User: The surface this nanobody covers is mostly helical and rich in glutamates and tyrosines. It belongs to an AAA family ATPase from Gammaproteobacteria.

Target: MKILYIVRGPFGTGKTEFANTISENVVSCWDYYARYGKNKYDEKLKSHADEYCRESVLNLMQENVDKIVVTNSFSKNSDLDYFYQISKNHGYDVFSLFMDNKDSTKYKRDAPEDVVLKQIINLKNNIAFHQSF

Starting nanobody: QVQLQESGGGLVQPGGSLRLSCAASGSISDRNSMGWYRQTPGNQRELVATIINGIRIRYADSLKGRFTISRENAENTVYLQMNSLKPEDTAIYYCKYSEFRGSYSTEEYWGQGTQVTVSS

This is the structural model for those sequences.
């Protein structure tokens, strides 16, 4: 059964750790910062990290991988548009999951506090059914 | 255009090892995926291993632990180290290169293949 799980939430909420309990096929946008950003959030790398996620998920779908998980903040509903479109094109069902663990220190990421707060604010304003039409 | 040159195949006894290499040349994208597939007569090509965007590695589940994919920085060359080879690993091994075309599609290129034969 072809499924895409979209795990959304602020940095540091354990998205990737949770995602690994669902499938081995996890695309974490943080992997780009780990590889090219010294494991720290860098605003100048954000567009590249987001593109890495989109391209990696597309590649997995083209290989007909059954369960794919993608993790990023996904703080605006428009951030999901690409993933709903490629899921439709490749016959994947989509489940969007929100991580409500913002106060944990166990999964802390090296990201500026104002970036995390902006993600929280955006998510508060954007939790709704995805408008895919 | 992208050209792929595989090498490293051959005849090996069960339990042996081989290292395949694939060099990509021509108009190489900064963002690409390279990997290995294999094919036996009468069957479709199947994944062996791939490196997506130089970051994410994926293996066929049955081959984890025996096969290792790696990539040389700057040289657009991907390697497959095959250890503990078994007769069922006998196949033609193909290098695949893919690059992203816009946001929603890829363009794929395949090598000519290199024969691996595991036989006593």
């Amino acid at each position: 059964m072809k499924i895409l799980y979209i795990v959304r939430g602020p940095f540091g909420t354990g998205k990737t750790e949770f995602a690994n309990t669902i499938s081995e096929n996890v695309v974490s946008c943080w992997d780009y910062y780990a590889r090219y950003g010294k494991n720290k959030y860098d605003e100048k790398l954000k567009s590249h990290a987001d593109e890495y996620c989109r391209e990696s998920v597309l590649n997995l779908m083209q290989e007909n991988v059954d369960k794919i998980v993608v993790t990023n903040s996904f703080s605006k509903n428009s951030d999901l548009d690409y993933f709903y479109q490629i899921s439709k094109n490749h016959g994947y069902d989509v489940f969007s999951l929100f991580m409500d663990n913002k106060d944990s220190t166990k999964y802390k990421r090296d990201a500026p506090e104002d970036v995390v707060l902006k993600q929280i604010i955006n998510l508060k304003n954007n939790i709704a059914f995805h408008q895919s039409f | 255009q992208v050209q792929l040159q595989e090498s490293g195949g051959g005849l090996v006894q069960p339990g042996g090892s081989l290292r395949l290499s694939c060099a990509a040349s021509g108009s190489i994208s900064d963002r690409n995926s390279m990997g290995w597939y294999r094919q036996t007569p009468g069957n479709q090509r199947e994944l062996v291993a791939t490196i997506i965007n130089g970051i994410r590695i994926r293996y066929a589940d049955s081959l984890k632990g025996r096969f290792t994919i790696s990539r040389e920085n700057a040289e657009n060359t991907v390697y497959l180290q095959m250890n503990s080879l078994k007769p069922e690993d006998t196949a033609i091994y193909y290098c695949k290169y893919s690059e992203f075309r816009g946001s929603y599609s890829t363009e794929e290129y395949w090598g000519q293949g290199t024969q691996v034969t595991v036989s006593s």

How do they meet?

Reply: All structures and outcomes here are computed from models of the interface, not measured. Numbering is sequential along each chain, with no antibody scheme.

The binder's CDR1 pairs R31 with target E51 and E55. In CDR2, I55 nestles among target Y32, R35, Y36 and Y52, while Y104 in CDR3 lies against target Y82, Q85 and I86. Binder Y37, R58 and K96 converge on target E63.

User: What is expected of N53->R, with the starting nanobody as the reference?

Reply: Binding is predicted to improve. In CDR2, the asparagine rests on target Y52 and hydrogen-bonds to target E55. Arginine keeps the tyrosine contact, forms salt bridges with target E51 and E55, and adds a backbone hydrogen bond to target Y36. A long, positive side chain appears to suit this acidic patch. This mutant becomes the reference.

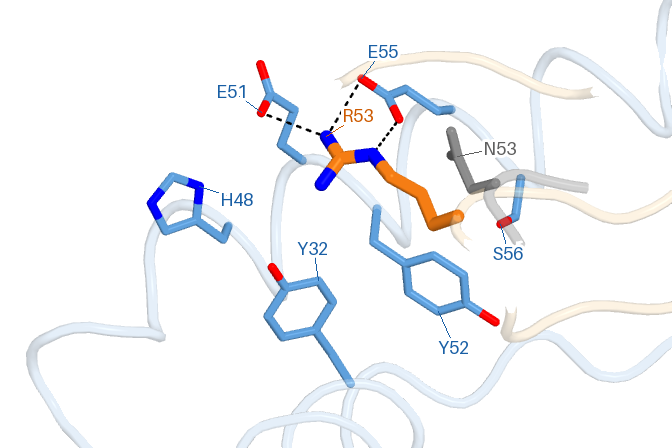
N53->R near target E51, Y52 and E55, with the old side chain gray, the new one orange and target residues blue. Dashes in these pictures mark polar contacts in a single prediction; a bond that most other predictions lack is treated as absent in the text.

User: Does F100->H favor or disfavor binding?

Reply: It disfavors binding in the prediction. The CDR3 phenylalanine lies against target E55 and L58, whereas histidine meets target E51 and E55. The binder shifts, and its R31 loses the salt bridge to target E51. The more polar ring may be a poorer partner for leucine, though the shift blurs the cause. The reference stays.

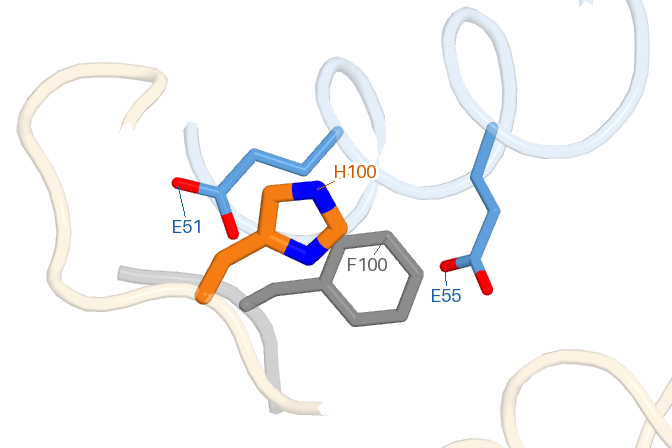
F100->H beside target E51 and E55, with the old binder overlaid on the new pose.

User: Is binding worse or better with R53->N/S105->R?

Reply: Worse, as modelled. Restoring asparagine trades the salt bridges to target E51 and E55 for a hydrogen bond to the latter. CDR3 position 105 only grazes target L58, as either serine or arginine. Given the earlier result for N53->R alone, the reversal probably explains the decline. Neither mutation is kept.

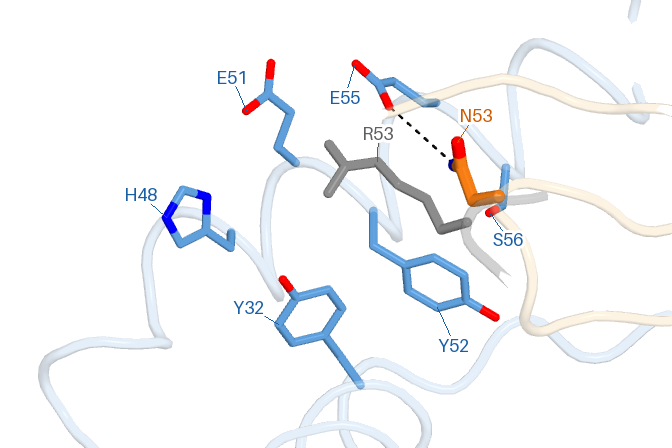
R53->N near target E51, Y52 and E55.

User: Would I55->L help or hurt the interaction?

Reply: It is predicted to hurt. Leucine in this CDR2 position still meets target Y32, R35, Y36 and Y52, but misses target D31, which isoleucine reaches in the reference. Binder R53 also leaves target Y52, and binder R58 loses its salt bridge to target E63. The side chains are equal in size, so their branching probably matters. I55 stays.

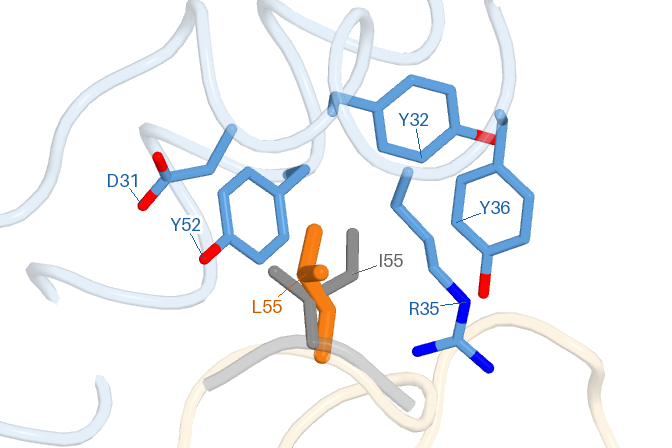
I55->L among target D31, Y32, R35, Y36 and Y52.

User: How should F100->L/S103->E compare with the reference?

Reply: Binding is expected to be impaired. In CDR3, leucine keeps contact with target E55 but loses target L58. Glutamate, like serine, rests on target Y82 and bonds to it through the backbone, so its charge finds no evident partner. Binder R31 also loses its salt bridge to target E55. The blame cannot be divided, and both mutations are dropped.

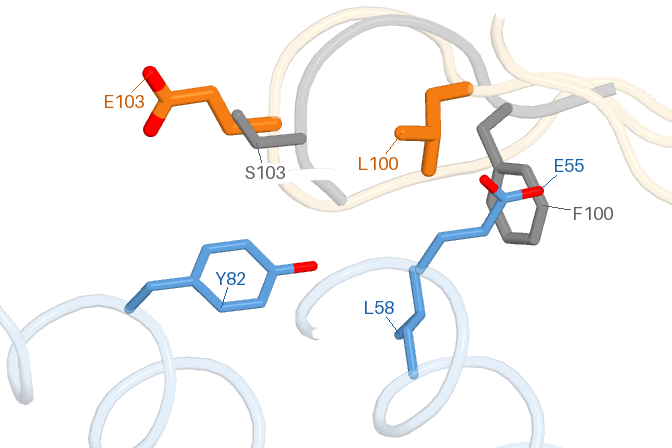
F100->L/S103->E with target E55, L58 and Y82.

User: Is T106->I favorable or unfavorable?

Reply: Favorable for predicted binding. In the reference, this CDR3 threonine only brushes target Q62, while isoleucine settles against target L58, N59 and Q62. The larger nonpolar side chain probably covers this stretch of helix better, outweighing losses such as binder R53's backbone bond to target Y36. The reference now carries N53->R/T106->I.

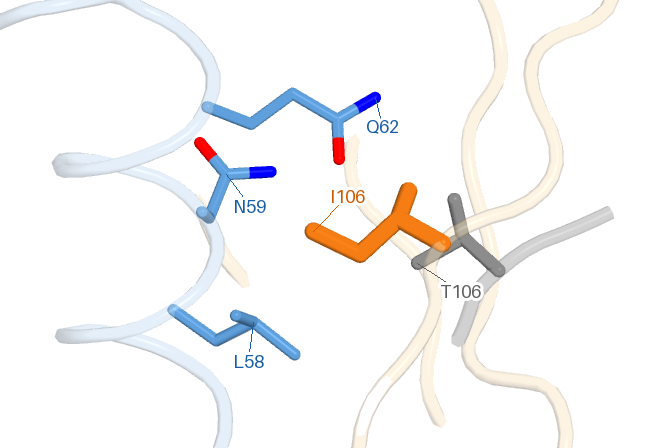
T106->I beside target L58, N59 and Q62.

User: Does R31->N make binding worse or better?

Reply: Neither, as computed binding is about the same. This CDR1 residue gives up its salt bridges to target E51 and E55 for hydrogen bonds to target Y32 and H48. Binder S33 also gains a hydrogen bond to target E55, so the new polar contacts may offset the lost charge pairing. The reference keeps R31.

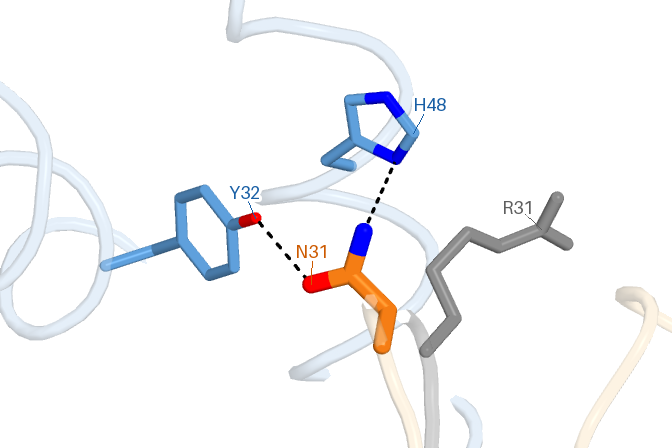
R31->N near target Y32 and H48, with the old binder overlaid on the new pose.

User: Would R58->N/I106->R help or hurt?

Reply: It hurts predicted binding greatly. CDR2 position 58 goes from skimming target N25, L60, E63 and V65 to skimming target E24 and N25. Arginine at 106 gains a hydrogen bond to target Q62 and a salt bridge to target E63, but leaves target L58. Binder R31 also parts from target E51, and binder I52 from target L60. These losses may outweigh the new bonds, although neither mutation is seen alone. The reference stands.

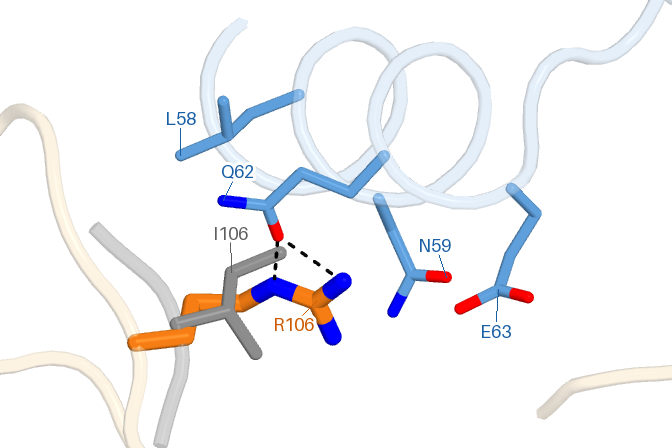
I106->R beside target L58, N59, Q62 and E63.

User: What is the expected outcome of I55->V/F100->R?

Reply: Predicted binding is severely impaired. Valine keeps isoleucine's neighbors and adds target D31. Arginine at 100 abandons target E55 and L58 for target E51, the binder shifts, and its R31 loses the salt bridges to target E51 and E55. The new arginine might compete with R31 for that patch, but this pair cannot establish it. Neither mutation is kept.

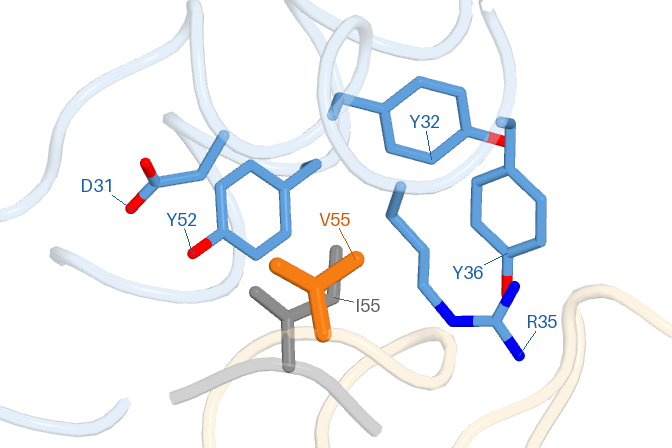
I55->V among target D31, Y32, R35, Y36 and Y52.

User: Does I55->V alone favor or disfavor binding?

Reply: The model says it disfavors binding. Valine again keeps the old neighbors and adds target D31, so its own contacts do not explain the decline. It may fill the space less snugly, and binder R31 loses its salt bridge to target E55. The drop is smaller than for the pair, suggesting that F100->R adds harm there. I55 remains.

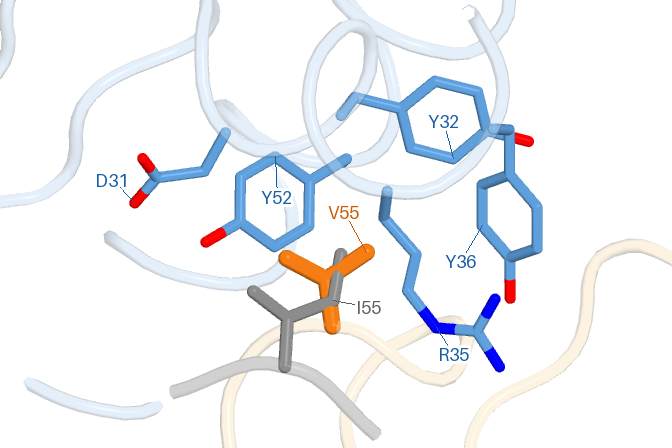
I55->V alone, with target D31, Y32, R35, Y36 and Y52.

User: Is the interaction worse or better with I52->L/Y104->D?

Reply: It is computed to be worse. In CDR2, leucine keeps target S56 and N59 but exchanges target L60 for Y52 and E55. In CDR3, aspartate replaces the tyrosine's broad contact with target Y82, Q85 and I86 with a hydrogen bond to target N89. Binder R31 loses its salt bridges too. Removing the aromatic surface is a plausible cost, though either mutation could be responsible. Both are dropped.

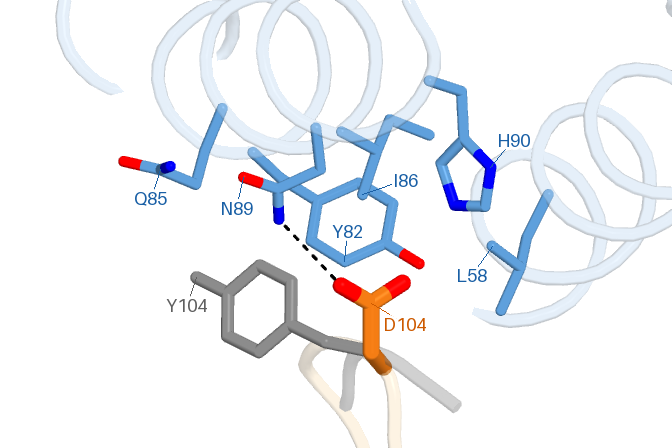
Y104->D near target Y82, Q85, I86 and N89.

User: Does R31->G/R58->Q help or hurt?

Reply: It is expected to hurt badly. Glycine loses the salt bridges to target E51 and E55 and makes no lasting contact in return, unlike the asparagine tolerated there. Glutamine at 58 rests on target L60, which arginine only skims, while binder F100 leaves target L58. An emptier, more flexible CDR1 could contribute, but the mutations' effects are not separated. The reference is unchanged.

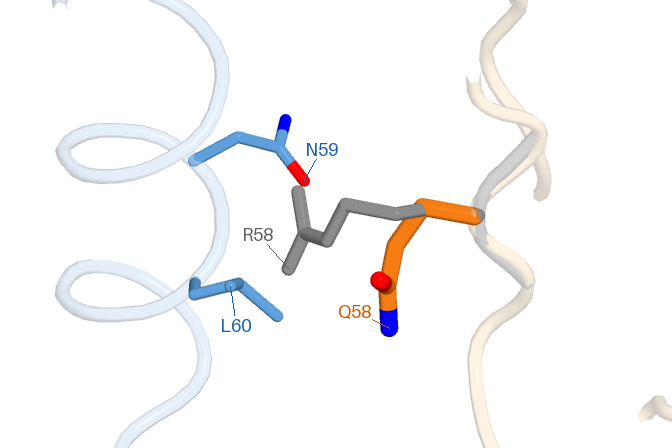
R58->Q beside target N59 and L60, with the old binder overlaid on the new pose.

User: How is R56->K/F100->P likely to fare against the reference?

Reply: Predicted binding improves. In CDR2, lysine keeps arginine's hydrogen bonds to the backbone of target E24 and V26, but no longer leans on target N25. Proline retains target E55 and loses target L58, while binder I106 gains a backbone hydrogen bond to target Q62. These contacts hardly explain the gain. Proline may stiffen CDR3 in a useful shape, but neither mutation can be credited alone. Both join the reference.

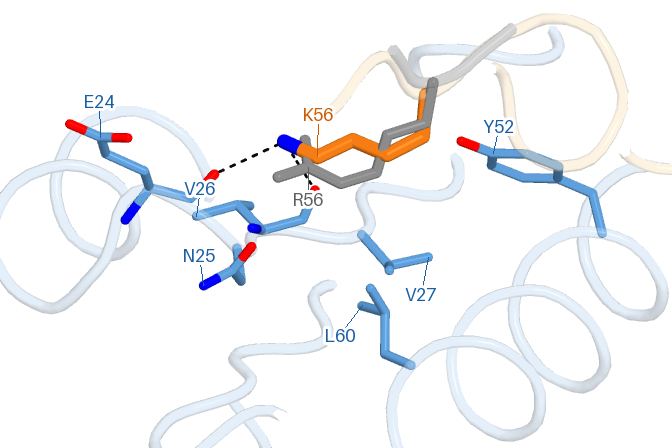
R56->K near target E24, N25 and V26.

User: Does K56->L favor or disfavor binding?

Reply: It does neither, with predicted binding about level. Leucine cannot make lysine's hydrogen bonds to the backbone of target E24 and V26, and instead lies against target L60. The nonpolar contact seems to compensate. The reference keeps K56.

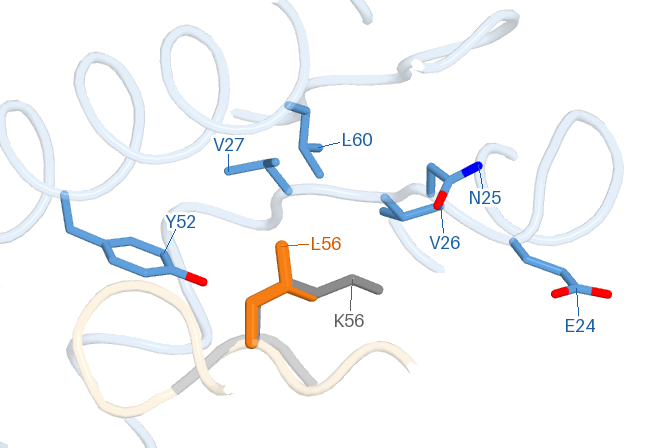
K56->L near target E24, V26 and L60.

User: Is binding worse or better with R53->Y?

Reply: Worse, by prediction. Tyrosine spreads over target Y32, Y52 and E55 and hydrogen-bonds to target E51, but forfeits arginine's salt bridge to target E55. Binder I106 also loses its backbone bond to target Q62. Since arginine outperforms both asparagine and tyrosine, charge probably matters more here than added surface. R53 stays.

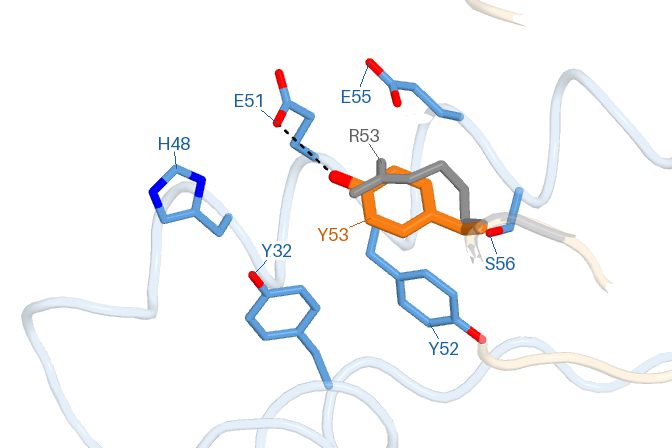
R53->Y among target Y32, E51, Y52 and E55.

User: Which design comes out best overall?

Reply: The one carrying N53->R/R56->K/F100->P/T106->I. It is predicted to bind far better than the start, and its interface is modelled with confidence.

Its sequence: QVQLQESGGGLVQPGGSLRLSCAASGSISDRNSMGWYRQTPGNQRELVATIIRGIKIRYADSLKGRFTISRENAENTVYLQMNSLKPEDTAIYYCKYSEPRGSYSIEEYWGQGTQVTVSS

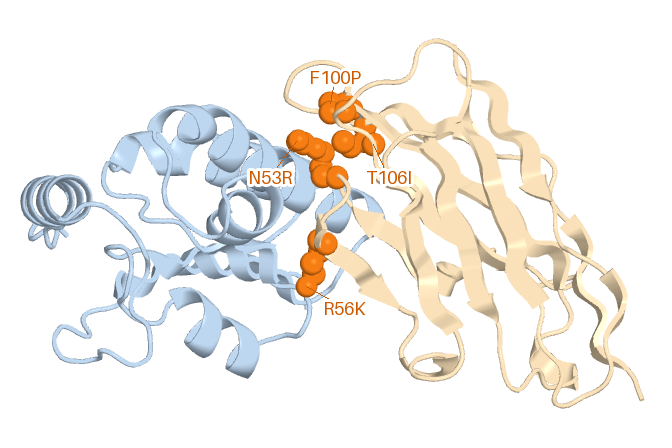
The whole final complex, with the target pale blue, the binder pale orange and side chains that differ from the start as orange spheres.

User: What does this target want from a binder?

Reply: The predictions favor positive charge facing target E51 and E55, supplied by binder R53 and R31, although asparagine serves about as well at 31. Around that patch they favor well-fitted hydrophobic side chains: isoleucine at 55 among target Y32, R35, Y36 and Y52, and isoleucine at 106 across target L58, N59 and Q62. The best design also retains I52 against target L60, Y104 against target Y82, Q85 and I86, and Y37 and K96 as partners for target E63.

Binder position 56 accepts lysine or leucine, and proline at 100 is favored when introduced with K56. The predictions argue against leucine or valine at 55, asparagine or tyrosine at 53, and histidine or probably arginine at 100. Glycine at 31, aspartate at 104 and arginine at 106 also look best avoided, though each is seen only alongside another mutation.